Changing a nanobody against a putative Se/S carrier domain

The surface covered by this nanobody took in a helix face, a neighboring strand and the adjoining loops of the putative Se/S carrier protein-like domain-containing protein from Denitrobacterium detoxificans. All structures and binding effects described here were predicted by computer, and none was measured in a laboratory.

Target sequence: MRLFSGKTETALVVAFDSTASAFAFSDAAGPAGIEGRLVPTPRSLSAGCGMAWRGAPASRESVESLLAAEGIDDARIALLQLK

Starting nanobody: EVQLVESGGGLVQPGGSLRLSCAASGVTGSIWAMGWFRQAPGKGREFVATHSDVYGIIRTNYADSVKGRFTISRDNAGNSVYLQMNSLRAEDTAVYYCLFHTVDPDDPGDVDRYWGQGTQVTVSS

Folding the sequences together gives this model.
């Protein structure tokens, strides 16, 4: 949980086609030291399962490496301006 | 304080049915996803089913091991989630946990998740 913010920011978003992939990624991210949380899929992404992961843009390379290490191939990565 | 209370677990014979319920109280923000996980003795916690409502688009998703046998549903008020479990097998024996995801609709990065305490399901002759 974080304090209320009315400003937009650039966020790294990973959208998944399957809920299993979303949970697998989220569960692996914490131990890998990658900060982020599962969020409702932003409207600008047409993801299949309705769950996405949101983190800091600086994590992009780590996120890509983790997706590969976990064998997750149903994910899309985007940089979005979000509240 | 957010509290999730599971109920409906118990002992059932193979092929039988159970219906789990999970009721939330004290929730602030919007509940955008609700689900069930389970944990068998000596094993990790395993995804079972989710119900999500993201901008009015309803989705349900199931683990392969339960598809066709389990059905997740939500009451109209949105504070309770259910799991109808049919054709139960010994391998379904586990503690079942409900999970709620919330979001502040004015701050989509402000999310939380809440776990229940669990309800035991035992499938045994």

Numbering ran sequentially along each chain, without an antibody scheme. At the start, the binder's framework residues Phe37 and Phe47 lay against target Phe23, CDR2 met the target loops, and CDR1 and CDR3 covered the strand. Each variant was built on the incumbent, the best design up to that point, and compared with it. Changes always refer to the binder.

The first variant made two CDR2 changes, Ser52Glu and Tyr55Trp. Ser52 had grazed target Cys49, and Tyr55 had rested on target Arg43. The pair was predicted to improve binding and became the incumbent. Glu52 hydrogen-bonded to target Thr19 and the Gly50 backbone, while Trp55 stayed on Arg43 and bonded to the target's Thr41 backbone. Glutamate's reach and the indole NH plausibly helped anchor CDR2, though their effects could not be separated.

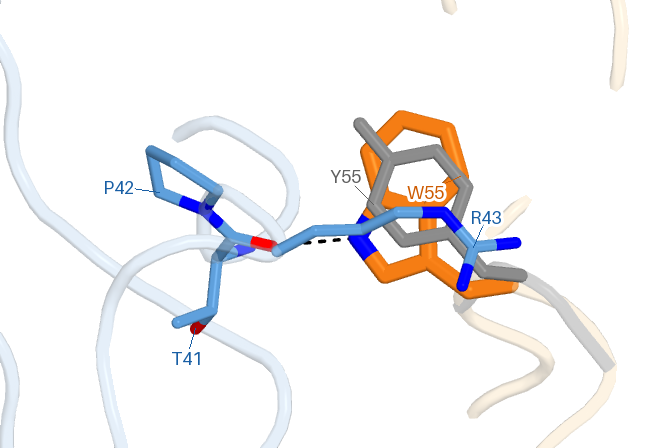
Tyr55Trp beside target Thr41, Pro42 and Arg43, with the old side chain gray, the new one orange and target residues blue. Dashes in these pictures mark polar contacts in a single prediction; only those that persist from model to model count as bonds in the text.

Next, Glu52Ser and Trp55Tyr undid those changes, alongside His101Met and Pro105Tyr in CDR3. His101 had touched target Leu38, and Pro105 had no lasting contact. Predicted affinity was about the same, so the incumbent stayed. The new CDR2 hydrogen bonds disappeared, but Met101 reached target Phe23 and Leu38, and Tyr105 met target Pro40. Extra nonpolar packing may have offset the loss.

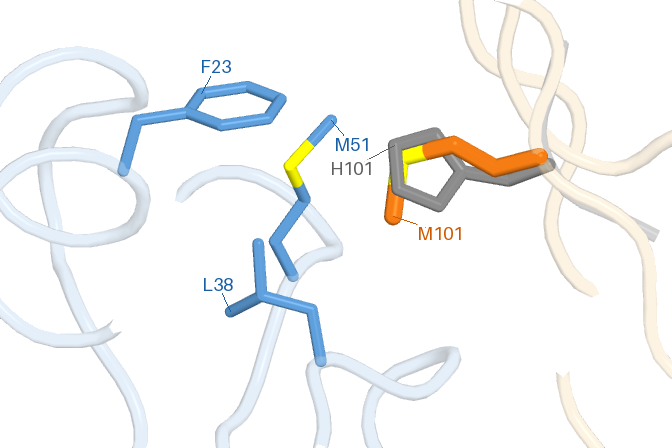
His101Met with target Phe23, Leu38 and Met51.

Trp32Val in CDR1 was then paired with Trp55Glu. Trp32 had spread across target Leu38, Val39, Pro40 and Met51, while Trp55 held target Thr41 and Arg43. This variant underperformed badly in silico and was dropped. No reliable bound arrangement emerged, perhaps because both broad indole faces had gone at once.

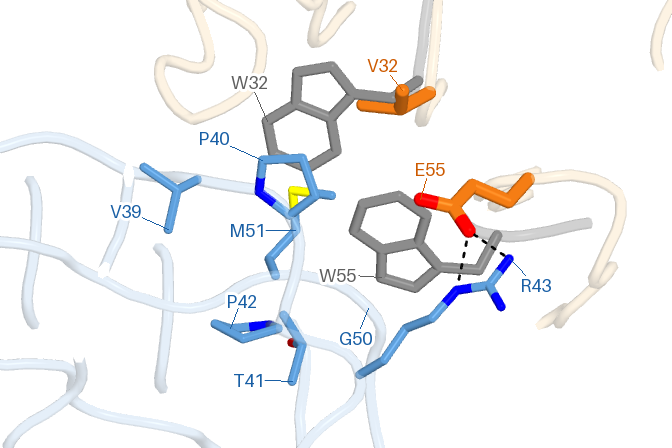
Trp32Val and Trp55Glu with target Val39 through Arg43, Gly50 and Met51.

Another variant combined Trp55Asp and Arg59Ser in CDR2 with Val103Leu and Val111Ile in CDR3. On the target, Trp55 had contacted Thr41 and Arg43, Arg59 Cys49, Val103 Pro40, and Val111 Arg37 and Val39. Predicted affinity was far lower, and the set was discarded. Leu103 stayed on Pro40 and Ile111 picked up target Met1 and Phe4, but Ser59 lost contact and Asp55 only brushed Arg43. A short carboxylate was probably a poor substitute for a ring against that arginine, despite the opposite charge.

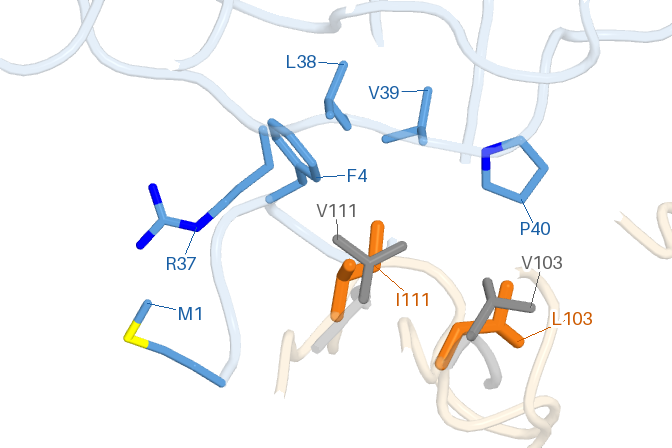
Val111Ile and Val103Leu with target Met1, Phe4 and Arg37 through Pro40.

Glu52Gln came with Pro108Phe in CDR3. Glu52 had bonded to target Thr19 and Gly50, and Pro108 had leaned on target Lys83. The changes were predicted to impair binding severely and were not kept. Gln52 retained Thr19 but switched its backbone partner to target Cys49, while Phe108 lay on target Pro40 instead of Lys83. Either the altered bonding or a CDR3 reshaped without its proline could have been responsible.

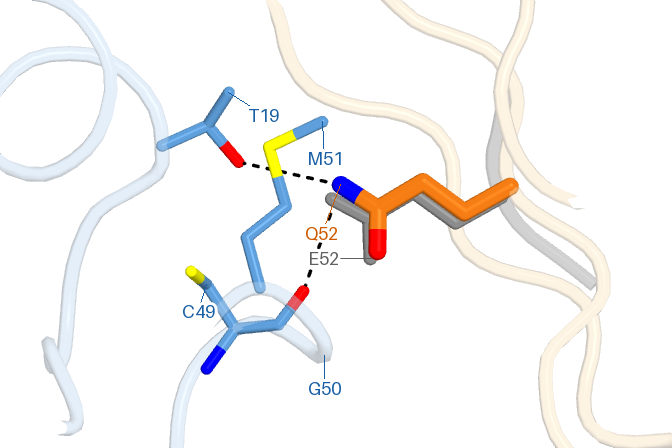
Glu52Gln with target Thr19, Cys49, Gly50 and Met51.

Trp32Gln and Arg59Gln replaced the ring on the target's Leu38–Pro40 stretch and Met51, and the arginine on target Cys49. The incumbent outperformed this variant by a wide margin in silico and remained. The complex could not be modelled with confidence. A polar amide seemed ill suited to the greasy patch beneath position 32.

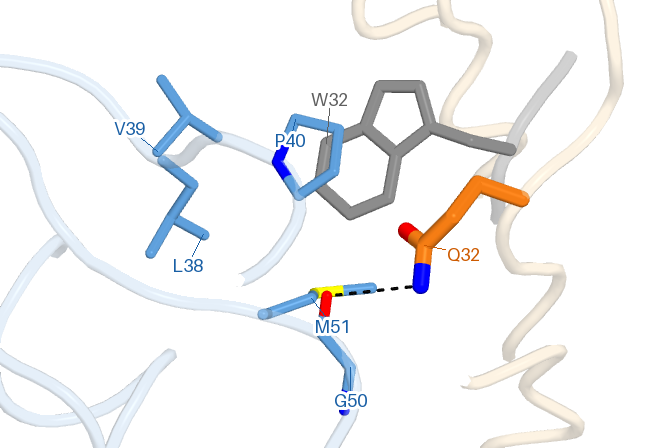
Trp32Gln with target Leu38, Val39, Pro40, Gly50 and Met51.

The same positions, with the same prior contacts, next received Trp32Gly and Arg59Tyr. Predicted affinity fell sharply, and neither change was retained. Tyr59 lay along target Gly48, Cys49 and Gly50, but Gly32 made no stable contact, and binder Phe47 and Thr50 came off target Phe23. Added loop coverage apparently could not make up for the bared hydrophobic patch.

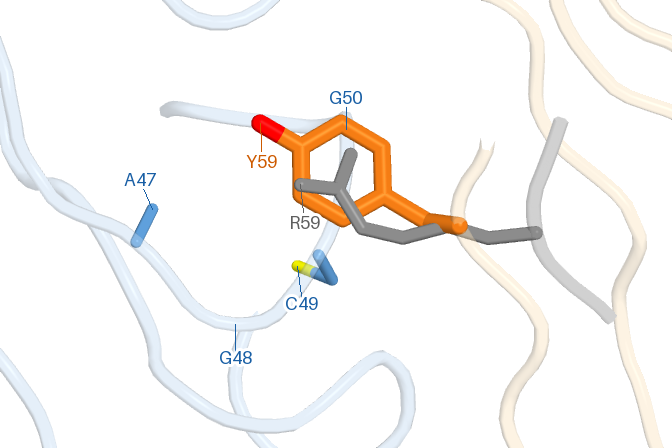
Arg59Tyr with target Ala47, Gly48, Cys49 and Gly50.

A CDR3 variant brought together His101Leu, Asp104Gln, Asp107Asn and Val111Thr. His101 had touched target Leu38 and Val111 target Arg37 and Val39, whereas Asp107 skimmed target Lys83 and Asp104 had no steady partner. It outperformed the incumbent in silico and replaced it. Leu101 settled on target Met51. Thr111 kept Val39, bonded to Arg37 through its own backbone and to the Leu38 backbone through its side chain. Binder Arg113 also formed a salt bridge with target Asp27, while positions 104 and 107 stayed peripheral. A hydroxyl at the strand edge and a leucine against methionine were plausible contributors, though neither was tested alone.

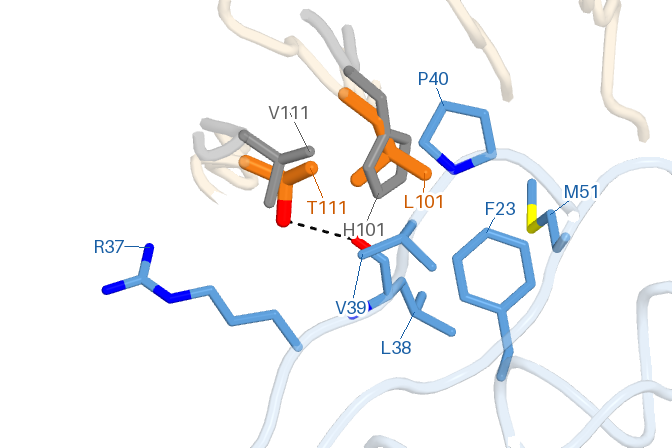
Val111Thr and His101Leu with target Phe23, Arg37 through Pro40 and Met51.

Thr50Ile in CDR2 was tried with Asp106Ser, Asp110Ser and Thr111Leu. Thr50 had sat on target Thr19 and Phe23, the aspartates had grazed target Lys83 and Arg37 respectively, and Thr111 had gripped the strand. These changes were predicted to impair binding and were set aside. Ile50 lost Phe23, Ser106 made no steady contact, and Ser110 bonded to Arg37. Leu111 spread over target Leu38, Val39, Pro40 and Met51, while binder Trp32 lost most of that patch, suggesting that the two competed for space.

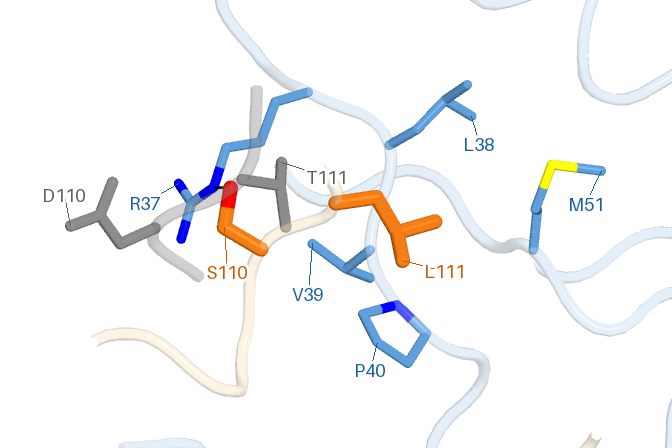
Thr111Leu and Asp110Ser with target Arg37 through Pro40 and Met51.

Then came Trp32Phe, Asp106Glu, Thr111Gly and Arg113Asn. Trp32 had covered the hydrophobic patch, Asp106 had brushed target Lys83, Thr111 had bonded to target Arg37 and Leu38, and Arg113 to target Ser26 and Asp27. Predicted affinity was lower, leaving the incumbent in place. Phe32 held only target Val39 and Pro40, and the other new residues made glancing contact. Reduced ring coverage and missing polar bonds could both have mattered.

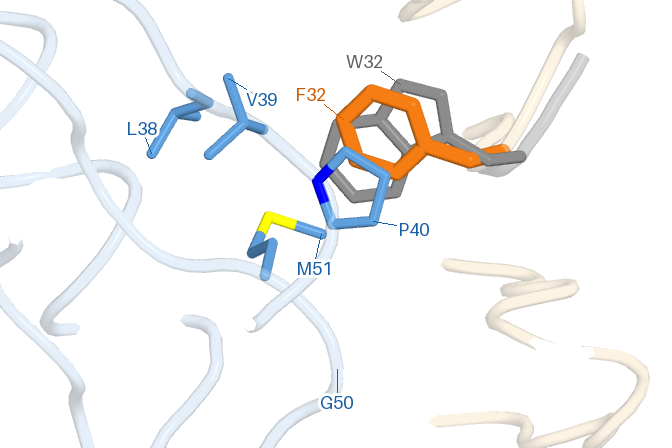
Trp32Phe with target Leu38, Val39, Pro40, Gly50 and Met51.

Trp32Tyr and Arg113Leu again altered the ring over the patch and the partner of target Ser26 and Asp27. The variant underperformed in silico and went no further. Tyr32 touched target Val39 and Pro40 and bonded to the Leu38 backbone, but missed Met51, while Leu113 found no steady partner. The new hydrogen bond apparently did not repay the lost packing and helix contacts.

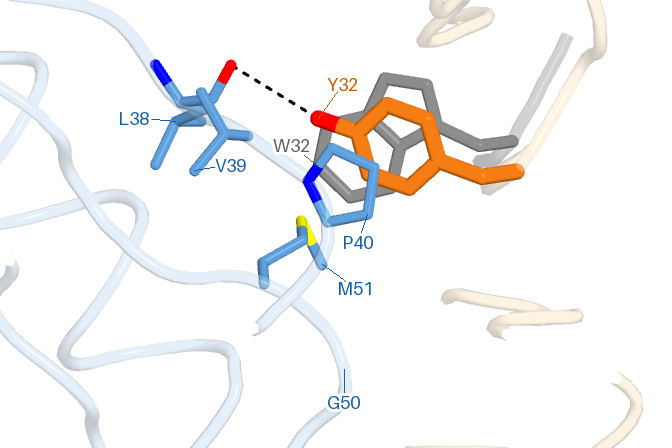
Trp32Tyr with target Leu38, Val39, Pro40, Gly50 and Met51.

Trp32Tyr returned with Glu52Arg and Thr111Lys. Besides Trp32's patch, this involved Glu52's contacts with target Thr19, Gly50 and Met51, and Thr111's with the strand. The combination was predicted to impair binding greatly and was rejected. It gave no trustworthy pose. Since Tyr32 had allowed one before, the long cations were the likelier cause, with arginine unable to accept glutamate's hydrogen bonds and lysine placed near target Arg37.

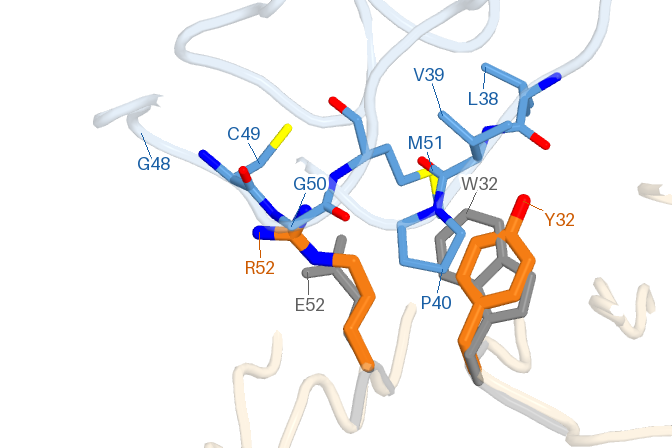
Glu52Arg and Trp32Tyr, laid onto the earlier design's pose, with target Leu38 through Pro40 and Gly48 through Met51.

Arg59Phe, Thr111Ser and Arg113Lys followed. Arg59 had touched target Cys49, Thr111 the strand, and Arg113 target Ser26 and Asp27. Predicted affinity dropped, so the incumbent stood. Phe59 lay on Cys49 and target Gly50, Ser111 preserved threonine's contacts, and Lys113 kept the salt bridge but lost Ser26. With so much retained, the contacts did not clearly explain the decline.

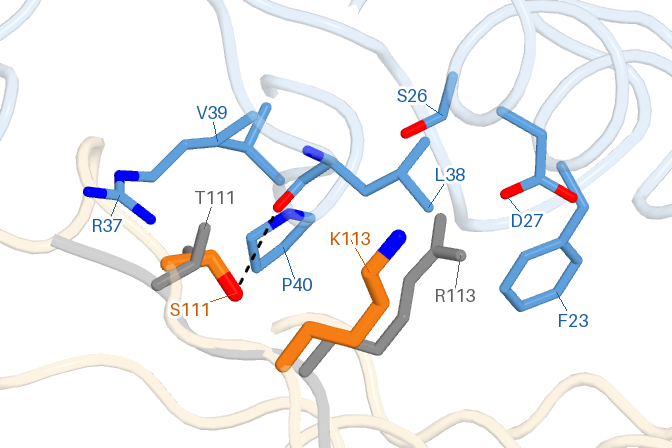
Thr111Ser and Arg113Lys with target Phe23, Ser26, Asp27 and Arg37 through Pro40.

Val54Ala in CDR2 was combined with Gln104Asp and Asp110Gln. Val54 had rested on target Pro40 and Gly50, Gln104 had no stable contact, and Asp110 had skimmed target Arg37. The set was predicted to improve binding and became the incumbent. Ala54 added target Thr41, and binder Trp55 gained Pro40, trading its Thr41 bond for one from its own backbone to target Arg43. Binder Arg59 bonded to the target's Ala47 backbone. As positions 104 and 110 stayed peripheral, the smaller alanine may have let CDR2 sit closer, although it was not isolated.

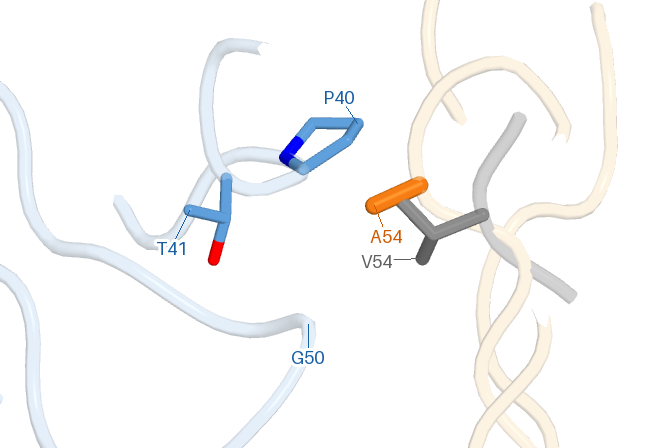
Val54Ala with target Pro40, Thr41 and Gly50.

Arg59Ser and Arg113Lys were next joined by Gly109Asn in CDR3. On the target, Arg59 had held Ala47 through Cys49, Arg113 had met Phe23, Ser26 and Asp27, and Gly109 had lightly touched Arg37, Val39, Arg54 and Lys83. Predicted affinity was essentially unchanged, and the incumbent was kept. Ser59 and Lys113 made only faint contact, while Asn109 lay against Arg54 and bonded through its backbone to Arg37. Either that compensated, or the two binder arginines mattered less than their contacts suggested.

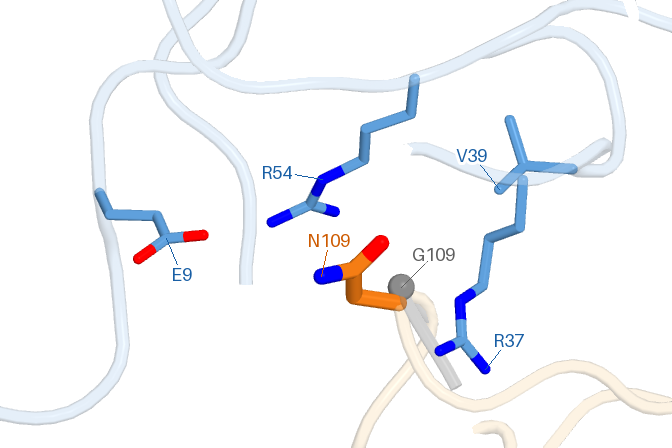
Gly109Asn with target Glu9, Arg37, Val39 and Arg54.

Thr50Pro and Asp106Ser changed a residue on target Thr19 and another that brushed target Lys83. This pair underperformed heavily in silico and was abandoned. Both contacts persisted, but binder Asn61, Ala54 and Thr111 lost packing on target Thr19, Thr41 and Leu38 respectively. Proline, lacking a backbone NH, may have distorted the strand leading into CDR2.

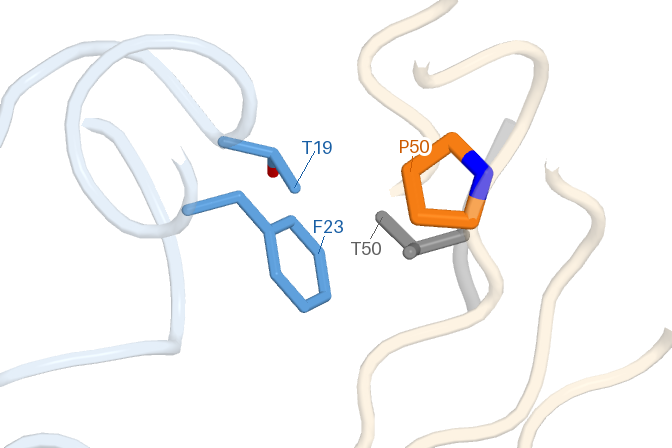
Thr50Pro with target Thr19 and Phe23.

Ala33Leu in CDR1 was paired with Leu99Phe in CDR3. Ala33 had just reached target Met51, and Leu99 had pressed on target Phe23. Predicted affinity was much lower, and both were discarded. Leu33 packed against Met51 and Phe99 stayed on Phe23, but binder Thr50 came off target Thr19, and binder Glu52 lost its bonds to Thr19 and target Gly50. The added bulk probably pushed CDR2 away.

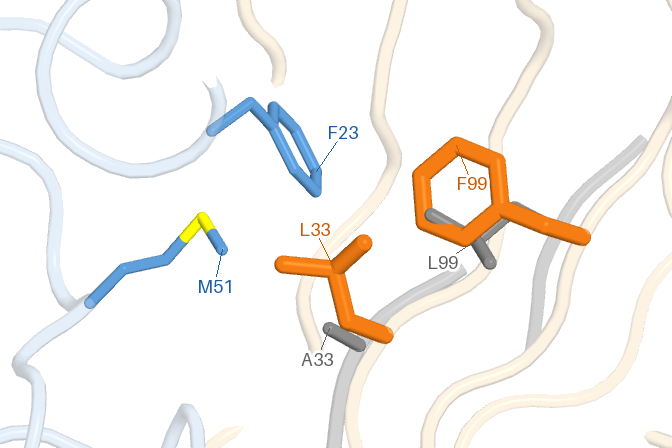
Leu99Phe and Ala33Leu with target Phe23 and Met51.

The best design overall was the incumbent established by Val54Ala, Gln104Asp and Asp110Gln. It far outperformed the start in silico, with a confidently modelled interface. Its net changes were Ser52Glu, Val54Ala, Tyr55Trp, His101Leu, Asp107Asn, Asp110Gln and Val111Thr.

Final nanobody: EVQLVESGGGLVQPGGSLRLSCAASGVTGSIWAMGWFRQAPGKGREFVATHEDAWGIIRTNYADSVKGRFTISRDNAGNSVYLQMNSLRAEDTAVYYCLFLTVDPDNPGQTDRYWGQGTQVTVSS

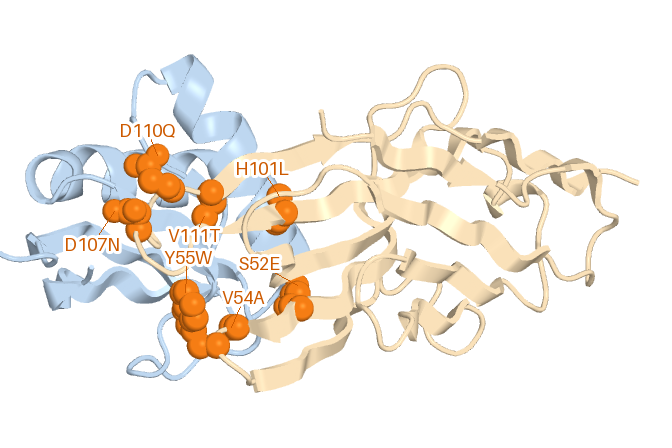
The whole final complex, with the target pale blue, the binder pale orange and side chains that differ from the start as orange spheres.

Bearing in mind that changes always came in groups, the predictions favored a hydrophobic center bordered by hydrogen bonds. Binder Trp32 covered target Leu38, Val39, Pro40 and Met51, supported by Leu101 and Val103, and every variant replacing it fared worse. Binder Phe37, Phe47 and Leu99 surrounded target Phe23. In CDR2, the favored combination was a glutamate at 52 accepting bonds from target Thr19 and Gly50, a small residue at 54, and an aromatic ring at 55 against target Arg43. In CDR3, threonine at 111 suited the target's strand edge and arginine at 113 its Ser26 and Asp27, although the arginines at 59 and 113 could be exchanged without net cost in one setting. The predictions argued against acids at 55, long cations at 52 and 111, proline or isoleucine at 50, and extra bulk at 33, 99 or 111, where gaining a contact could cost those of neighboring residues.